# Interface changes in an antibody Fv against a DUF2188 domain-containing protein

The target is a DUF2188 domain-containing protein, or one domain of it. Its site spans several strands, the adjoining loops and one face of a helix. The binder is an antibody Fv, numbered sequentially along each chain.

Target sequence: MDESRYVVRIHPEQGGWWVTRPQWSPLRYLREQGALENAELMAKLHCLTTGQPSGVVLDTADGERVVRRYG

Starting design: VH: QVQLQQSGPRLVRPSQTLSLTCAISGDSITSSSARDSWIRQSPSRGLEWLGRTYYYKRWYNDYAVSVKSRITVNPDTSRNQFTLQLNSVTPEDTALYYCARAGTPYYDLGIDALDYWGQGTLVTVSS VL: QSALTQPASVSGSPGQSITISCTGTSSDIGNLFDVNWYQQHPDKAPKVLLYEVYIRPSGVSSRFSGSKSGNTASLTISGLQAEDQADYHCSSLTPSNVMVFGGGTKLTVL

Folding the sequences together gives this model.
Amino acid sequence: MDESRYVVRIHPEQGGWWVTRPQWSPLRYLREQGALENAELMAKLHCLTTGQPSGVVLDTADGERVVRRYG
Amino acid sequence: QVQLQQSGPRLVRPSQTLSLTCAISGDSITSSSARDSWIRQSPSRGLEWLGRTYYYKRWYNDYAVSVKSRITVNPDTSRNQFTLQLNSVTPEDTALYYCARAGTPYYDLGIDALDYWGQGTLVTVSS
Amino acid sequence: QSALTQPASVSGSPGQSITISCTGTSSDIGNLFDVNWYQQHPDKAPKVLLYEVYIRPSGVSSRFSGSKSGNTASLTISGLQAEDQADYHCSSLTPSNVMVFGGGTKLTVL
Repeated sequence: MDESRYVVRIHPEQGGWWVTRPQWSPLRYLREQGALENAELMAKLHCLTTGQPSGVVLDTADGERVVRRYG
Repeated sequence: QVQLQQSGPRLVRPSQTLSLTCAISGDSITSSSARDSWIRQSPSRGLEWLGRTYYYKRWYNDYAVSVKSRITVNPDTSRNQFTLQLNSVTPEDTALYYCARAGTPYYDLGIDALDYWGQGTLVTVSS
Repeated sequence: QSALTQPASVSGSPGQSITISCTGTSSDIGNLFDVNWYQQHPDKAPKVLLYEVYIRPSGVSSRFSGSKSGNTASLTISGLQAEDQADYHCSSLTPSNVMVFGGGTKLTVL
């Protein structure tokens, strides 16, 4: 994921699923699916409203995975 | 187990600052699974979420757009409480104010499902 | 005014099923799954009935169920009982980390 892209990140921590993104406070979701669906919405809306390319990255102990790209 | 106890004045004059306090018992304000909010309720506006504070590696705040320029929600870890400060109040700020908590280290109802509520404080803004 | 629109009132007789809608005035709720429902009896604080659209906390009757389609979430109460007479509020989290409430629905049990 290039450095100019607006990245929404998801990671598991202590029984929750945390969603982080630039300039906004972190959010905690109970379930992975919830975190994924909201992160995708956040990234998609950012791309649509600002024109900046965006994406969703899942961070786990094994490394990061690009889940989705927009723009 | 978790209980929220509110305190603060019930009458505030226009242009002054409304200040309310919510004391938490049964859990720490620094619990990373919890988010602490202020909500108000009036006949004309219904329930209105105002803002939150929570701790995750550091302190965070989120505020409703309608009050963002006038609101501060502050944690006080030494007293295990959090406060609402709403500046420059008008009669439209007259409402029943609640503090509420989403989540605990023992229960997690998802993001911002407000499971624990204070008793409510009716605040009147009037000359 | 509210970003989430609910009917002002609904009514039903004991034993019937009723549905209360919560509709986003933008695409916010249609793309969000963190819709919560609260029940509020007179002079009491709201109580969570459902979170994440349809999940019931421990102690909430299975007569309460939820769903979402498009930008509309629904709360259904089956087997209506007198104690269900209360105000019902929906809420959603927006993509900008702000919680919004619906205008509320007064349920009258006839």

All structures and effects on binding described here are computed, and none is measured. Each mutant is built on and compared with the reference, the best design up to that point.

## CDR-L1, CDR-H2 and CDR-L3

Light-chain L32I alters a leucine that only grazes target Leu41. In terms of predicted binding, the mutant is on par with the reference, and Leu32 stays. Isoleucine makes the same marginal contact, so the branching of this side chain probably matters little.

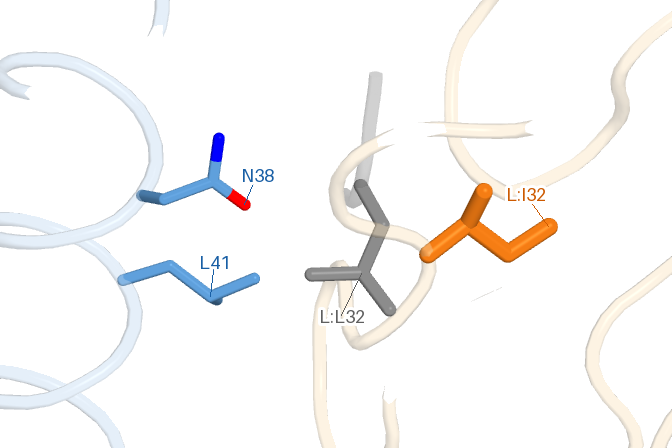
Light-chain L32I is shown with the old side chain in gray, the new one in orange, and target Asn38 and Leu41 in blue. In every panel, a dashed line is a polar contact in that particular model; the discussion ignores those that don't recur across predictions.

Heavy-chain Y56V replaces a tyrosine that hydrogen-bonds to target His11 and Glu13 and lies against Glu13, Trp18 and Pro26. On this prediction, the change would make binding weaker, and it is dropped. The mutant cannot be placed reliably on the target, but valine presumably lacks both the reach of the ring and the hydroxyl needed for those bonds.

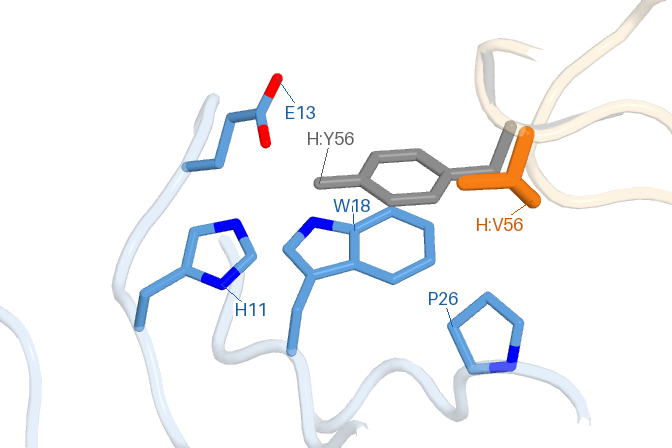
Heavy-chain Y56V is shown with target His11, Glu13, Trp18 and Pro26.

Light-chain N31V+N97D replaces two asparagines. Asn31 rests on target Leu41, while Asn97 hydrogen-bonds to target Arg21 and Ser25 and touches Leu27. The pair pushes computed binding downward and is set aside. The modelled arrangement is too uncertain to reveal new contacts, and neither change can be blamed alone.

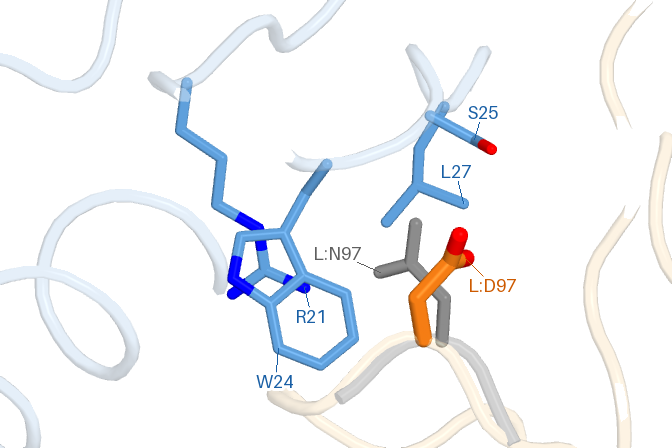
Light-chain N97D is shown with target Arg21, Trp24, Ser25 and Leu27.

## The target loop and strand from Arg21 to Leu30

Heavy-chain I111W enlarges a CDR-H3 residue that lies along target Leu27, Arg28 and Tyr29. The binder carrying it is predicted to match the reference, which stays unchanged. Tryptophan touches Leu27 and Arg28 but not Tyr29, and heavy-chain Arg35 and Tyr54 lose some contacts with the target's Ser25–Pro26 segment. The extra bulk appears to add no useful packing.

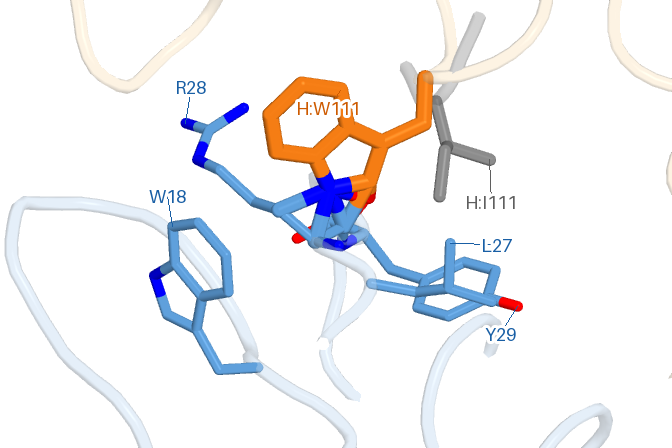
Heavy-chain I111W is shown with target Trp18, Leu27, Arg28 and Tyr29.

Heavy-chain Y54F + light-chain P95V alters CDR-H2 and CDR-L3 together. Tyr54 lies against target Ser25 and Pro26, hydrogen-bonding to the serine and to the proline backbone. Pro95 touches target Leu45 and bonds through its own backbone to Arg21. In predicted binding, this mutant is far superior to the reference and takes its place.

Phe54 keeps the packing without the hydrogen bonds, and Val95 keeps the partners that proline had, so the contacts do not explain the large gain. Removing a hydroxyl that is costly to bury, or freeing the loop from proline's constraint, could contribute, but the two changes are not tested separately.

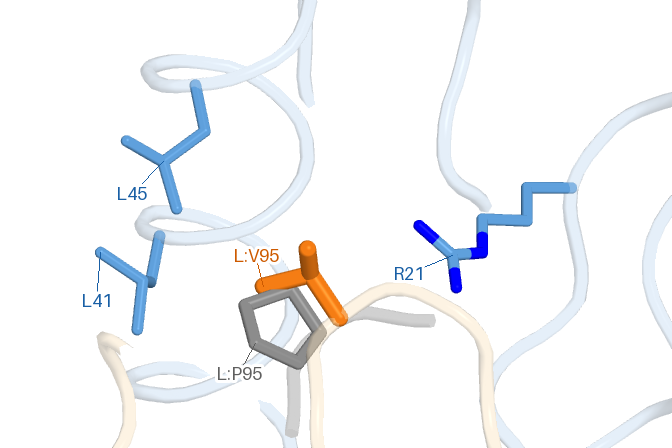
Light-chain P95V is shown with target Arg21, Leu41 and Leu45.

Light-chain N97W puts a large aromatic group in place of the asparagine that bonds to target Arg21 and Ser25 and touches Leu27. By this calculation binding would weaken, so Asn97 remains. Tryptophan contacts target Arg21, Ser25, Leu27 and Met42 and retains the bond to the Ser25 backbone, but loses those to Arg21 and the Ser25 side chain. Broader packing seems a poor substitute for these polar interactions.

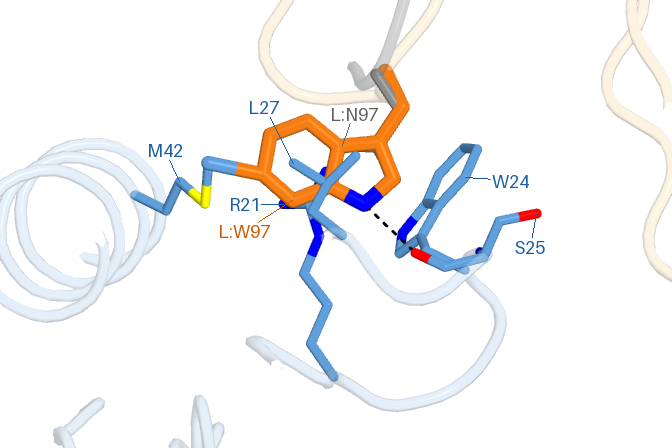
Light-chain N97W is shown with target Arg21, Trp24, Ser25, Leu27 and Met42.

Heavy-chain D112N neutralizes a CDR-H3 aspartate that has no consistent contact with the target. The change moves predicted binding upward and joins the reference. Asn112 hydrogen-bonds to the backbone of target Arg28, and light-chain Glu52 gains a bond to the backbone of target Leu30. A likely reason is that an amide can donate a hydrogen bond to a backbone carbonyl, which a charged carboxylate cannot.

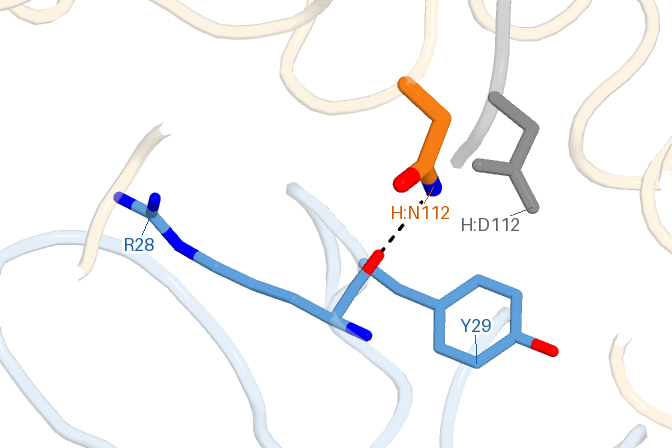
Heavy-chain D112N is shown with target Arg28 and Tyr29.

Heavy-chain I111Y replaces an isoleucine that now touches target Arg28, Tyr29 and Leu30. The resulting binder underperforms the reference in modelled binding and is not kept. Tyrosine preserves that packing and adds a hydrogen bond to Arg28, but heavy-chain Asn112 loses its bond to the backbone of the same residue. Accommodating the ring may therefore cost a more valuable interaction than it supplies.

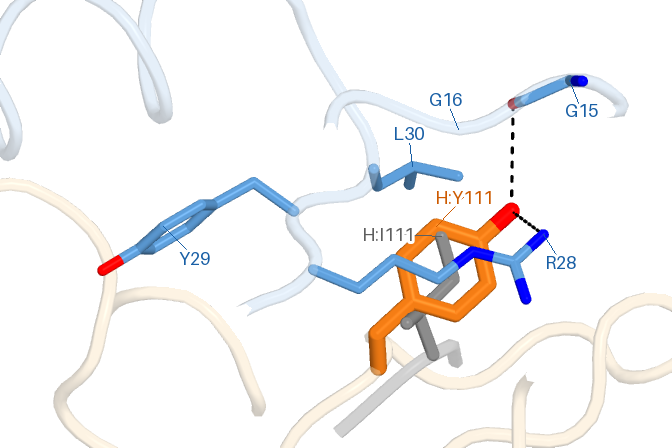
Heavy-chain I111Y is shown with target Gly15, Gly16, Arg28, Tyr29 and Leu30.

## The light-chain side of the interface

Light-chain E52W replaces a CDR-L2 glutamate that forms a salt bridge and a backbone hydrogen bond with target Arg31. It also touches target Leu30 and bonds to its backbone. For binding the target, the mutant is expected to be far inferior to the reference, and Glu52 stays.

Tryptophan finds no lasting contact. Light-chain Tyr54 also loses its bond to target Arg31, as does heavy-chain Asn112 to the target Arg28 backbone. The glutamate probably both complements a positive charge and steadies the surrounding polar network.

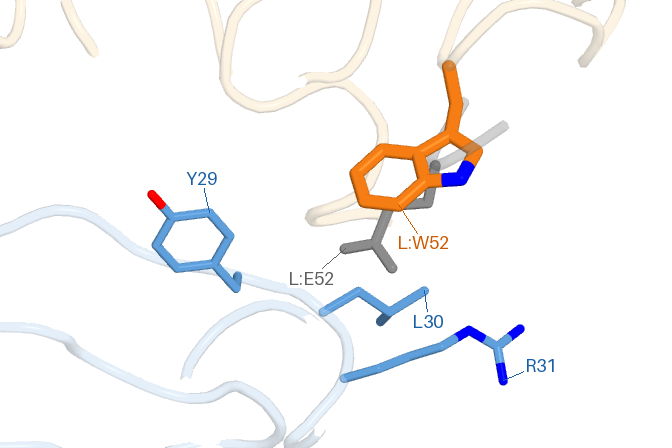
Light-chain E52W is shown with target Tyr29, Leu30 and Arg31.

Light-chain F33Y adds a hydroxyl to a CDR-L1 ring that sits against target Arg31, Gln33 and Gly34. On this prediction binding would be stronger, and the mutant becomes the reference. Tyrosine covers target Gln33, Gly34 and Glu37, hydrogen-bonds to Gln33, and bonds through its backbone to Arg31. The ring plausibly suits the flat patch that glycine leaves on the helix, while the hydroxyl suits its polar rim.

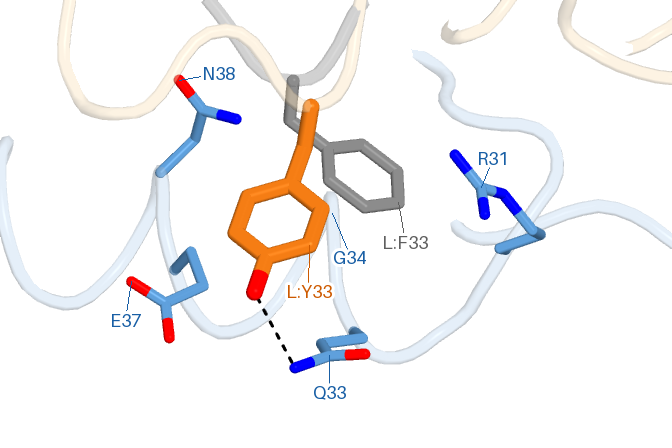
Light-chain F33Y is shown with target Arg31, Gln33, Gly34, Glu37 and Asn38.

Light-chain L93V shortens a CDR-L3 leucine in faint contact with target Leu27 and Tyr29. It lowers computed binding and is discarded. Valine rests against Leu27, while light-chain Glu52 loses a bond to the target Arg31 backbone. The local contacts offer no clear explanation, so the effect may be indirect.

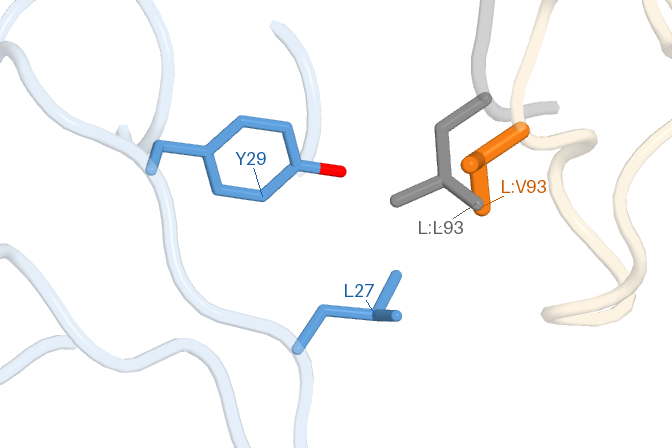
Light-chain L93V is shown with target Leu27 and Tyr29.

Light-chain V95A+N97P alters two CDR-L3 residues. Val95 now touches target Leu41 and Met42 and bonds through its backbone to Arg21, while Asn97 bonds to target Arg21 and Ser25 and lies against Trp24 and Leu27. The binder carrying both changes falls far short of the reference in predicted binding, and neither is retained.

Alanine keeps the backbone bond and the Met42 contact but no longer reaches Leu41. Proline keeps the asparagine's packing and none of its hydrogen bonds. Lost polar contacts, reduced hydrophobic cover and a more constrained loop could all contribute.

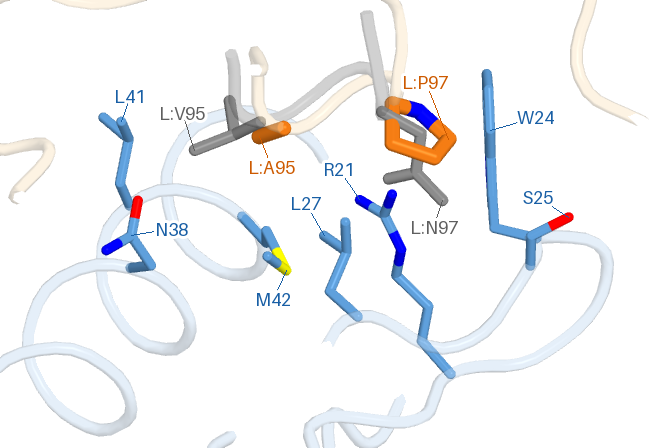
Light-chain V95A+N97P is shown with target Arg21, Trp24, Ser25, Leu27, Asn38, Leu41 and Met42.

## Target Leu30 and the adjoining helix

Heavy-chain I111S places a small polar residue where isoleucine, in the current reference, contacts only target Leu30. In terms of modelled binding, the mutant is superior to the reference and replaces it. Serine merely brushes Leu30, but other heavy-chain residues gain contacts: Phe54 with target Trp18, Asn61 with target Ser25, and Asp108 with target Leu30. Since neither tryptophan nor tyrosine helps here, a smaller side chain may let the rest of the heavy chain settle more closely.

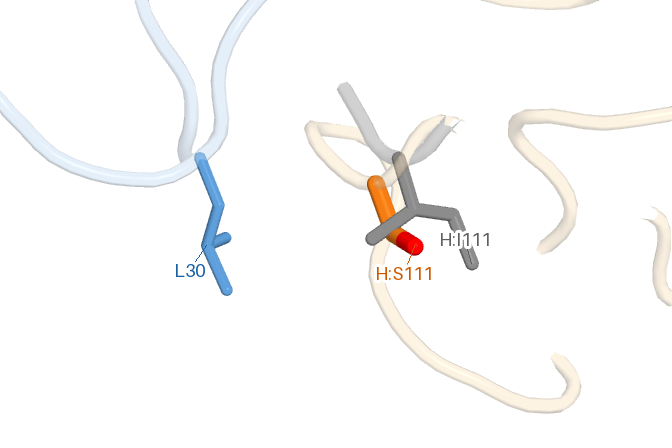
Heavy-chain I111S is shown with target Leu30.

Light-chain Y33W enlarges the ring that bonds to target Gln33 and covers Gln33, Gly34 and Glu37. According to the prediction, binding would be about the same, so Tyr33 stays. Tryptophan lies against target Arg31, Gln33 and Gly34 and hydrogen-bonds to Glu37 instead. Either aromatic hydrogen-bond donor apparently suits this patch.

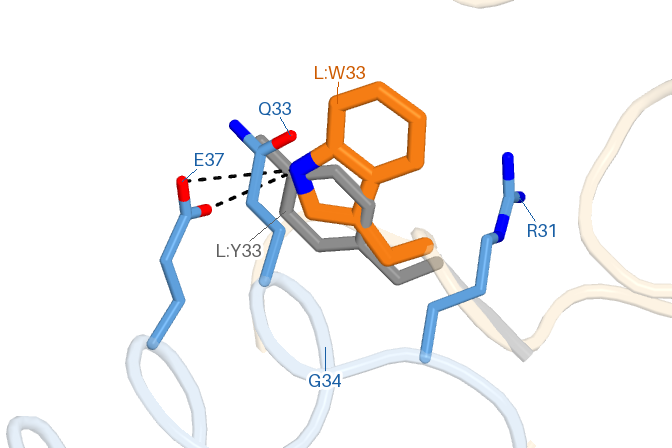
Light-chain Y33W is shown with target Arg31, Gln33, Gly34 and Glu37.

Heavy-chain G110A + light-chain V95N alters both CDR3 loops. Gly110 shares a backbone-to-backbone hydrogen bond with target Leu30, while Val95 touches target Asn38, Leu41 and Met42 and bonds through its backbone to Arg21. Together the changes push predicted binding downward, and the reference stands.

Ala110 loses the bond and scarcely reaches Leu30. Asn95 keeps its bond to Arg21 and touches target Met42 and Leu45, leaving Asn38 and Leu41. The added methyl may disturb the CDR-H3 backbone, and an amide may fit the largely hydrophobic helix patch poorly, but their effects cannot be separated.

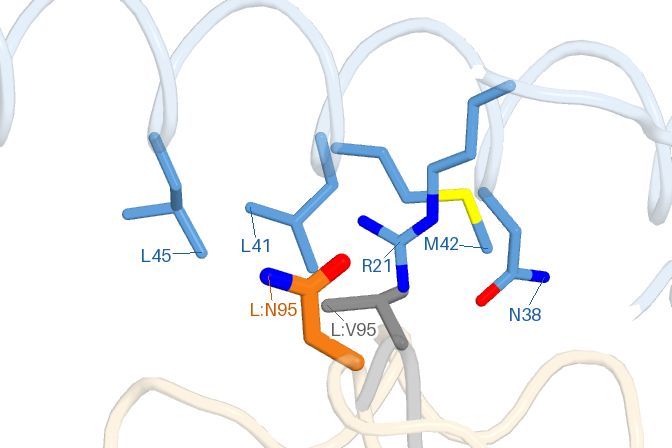
Light-chain V95N is shown with target Arg21, Asn38, Leu41, Met42 and Leu45.

## The whole interface

The best design carries heavy-chain Y54F+I111S+D112N and light-chain F33Y+P95V. It is predicted to bind far better than the starting design, and its interface is modelled with confidence.

Final design: VH: QVQLQQSGPRLVRPSQTLSLTCAISGDSITSSSARDSWIRQSPSRGLEWLGRTFYYKRWYNDYAVSVKSRITVNPDTSRNQFTLQLNSVTPEDTALYYCARAGTPYYDLGSNALDYWGQGTLVTVSS VL: QSALTQPASVSGSPGQSITISCTGTSSDIGNLYDVNWYQQHPDKAPKVLLYEVYIRPSGVSSRFSGSKSGNTASLTISGLQAEDQADYHCSSLTVSNVMVFGGGTKLTVL

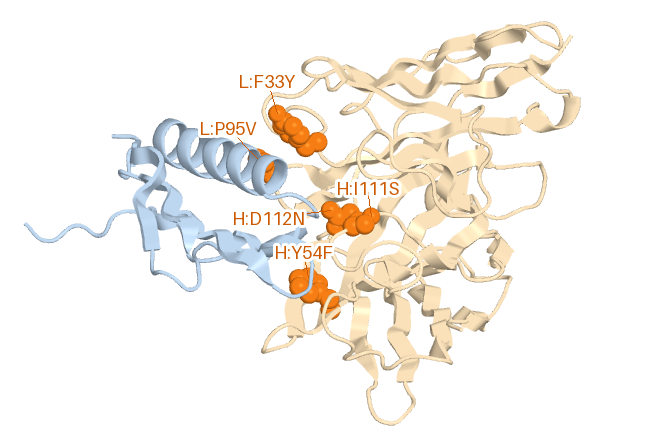
The final complex is shown with the target in pale blue, the binder in pale orange, and side chains that differ from the start as orange spheres.

On the heavy chain, the predictions favor aromatic rings over target Trp18 and Pro26, with Tyr56 also bonding to target His11 and Glu13. Phe54 belongs to this patch, although its support comes only from a paired change. In CDR-H3 they favor a close approach to the target backbone at Arg28 and Leu30, with a neutral amide at position 112, a small residue at 111 and probably glycine at 110.

On the light chain, they favor Glu52 beside target Leu30 and Arg31, an aromatic hydrogen-bond donor at position 33 against the helix, and leucine over valine at 93. Asn97 supplies hydrogen bonds to target Arg21 and Ser25. Valine at 95 appears to suit target Leu41 and Met42, though that position is never varied alone.

The predictions argue against shortening heavy-chain Tyr56, trading the polar contacts of light-chain Glu52 or Asn97 for bulk, and enlarging heavy-chain position 111, where a ring is at best neutral.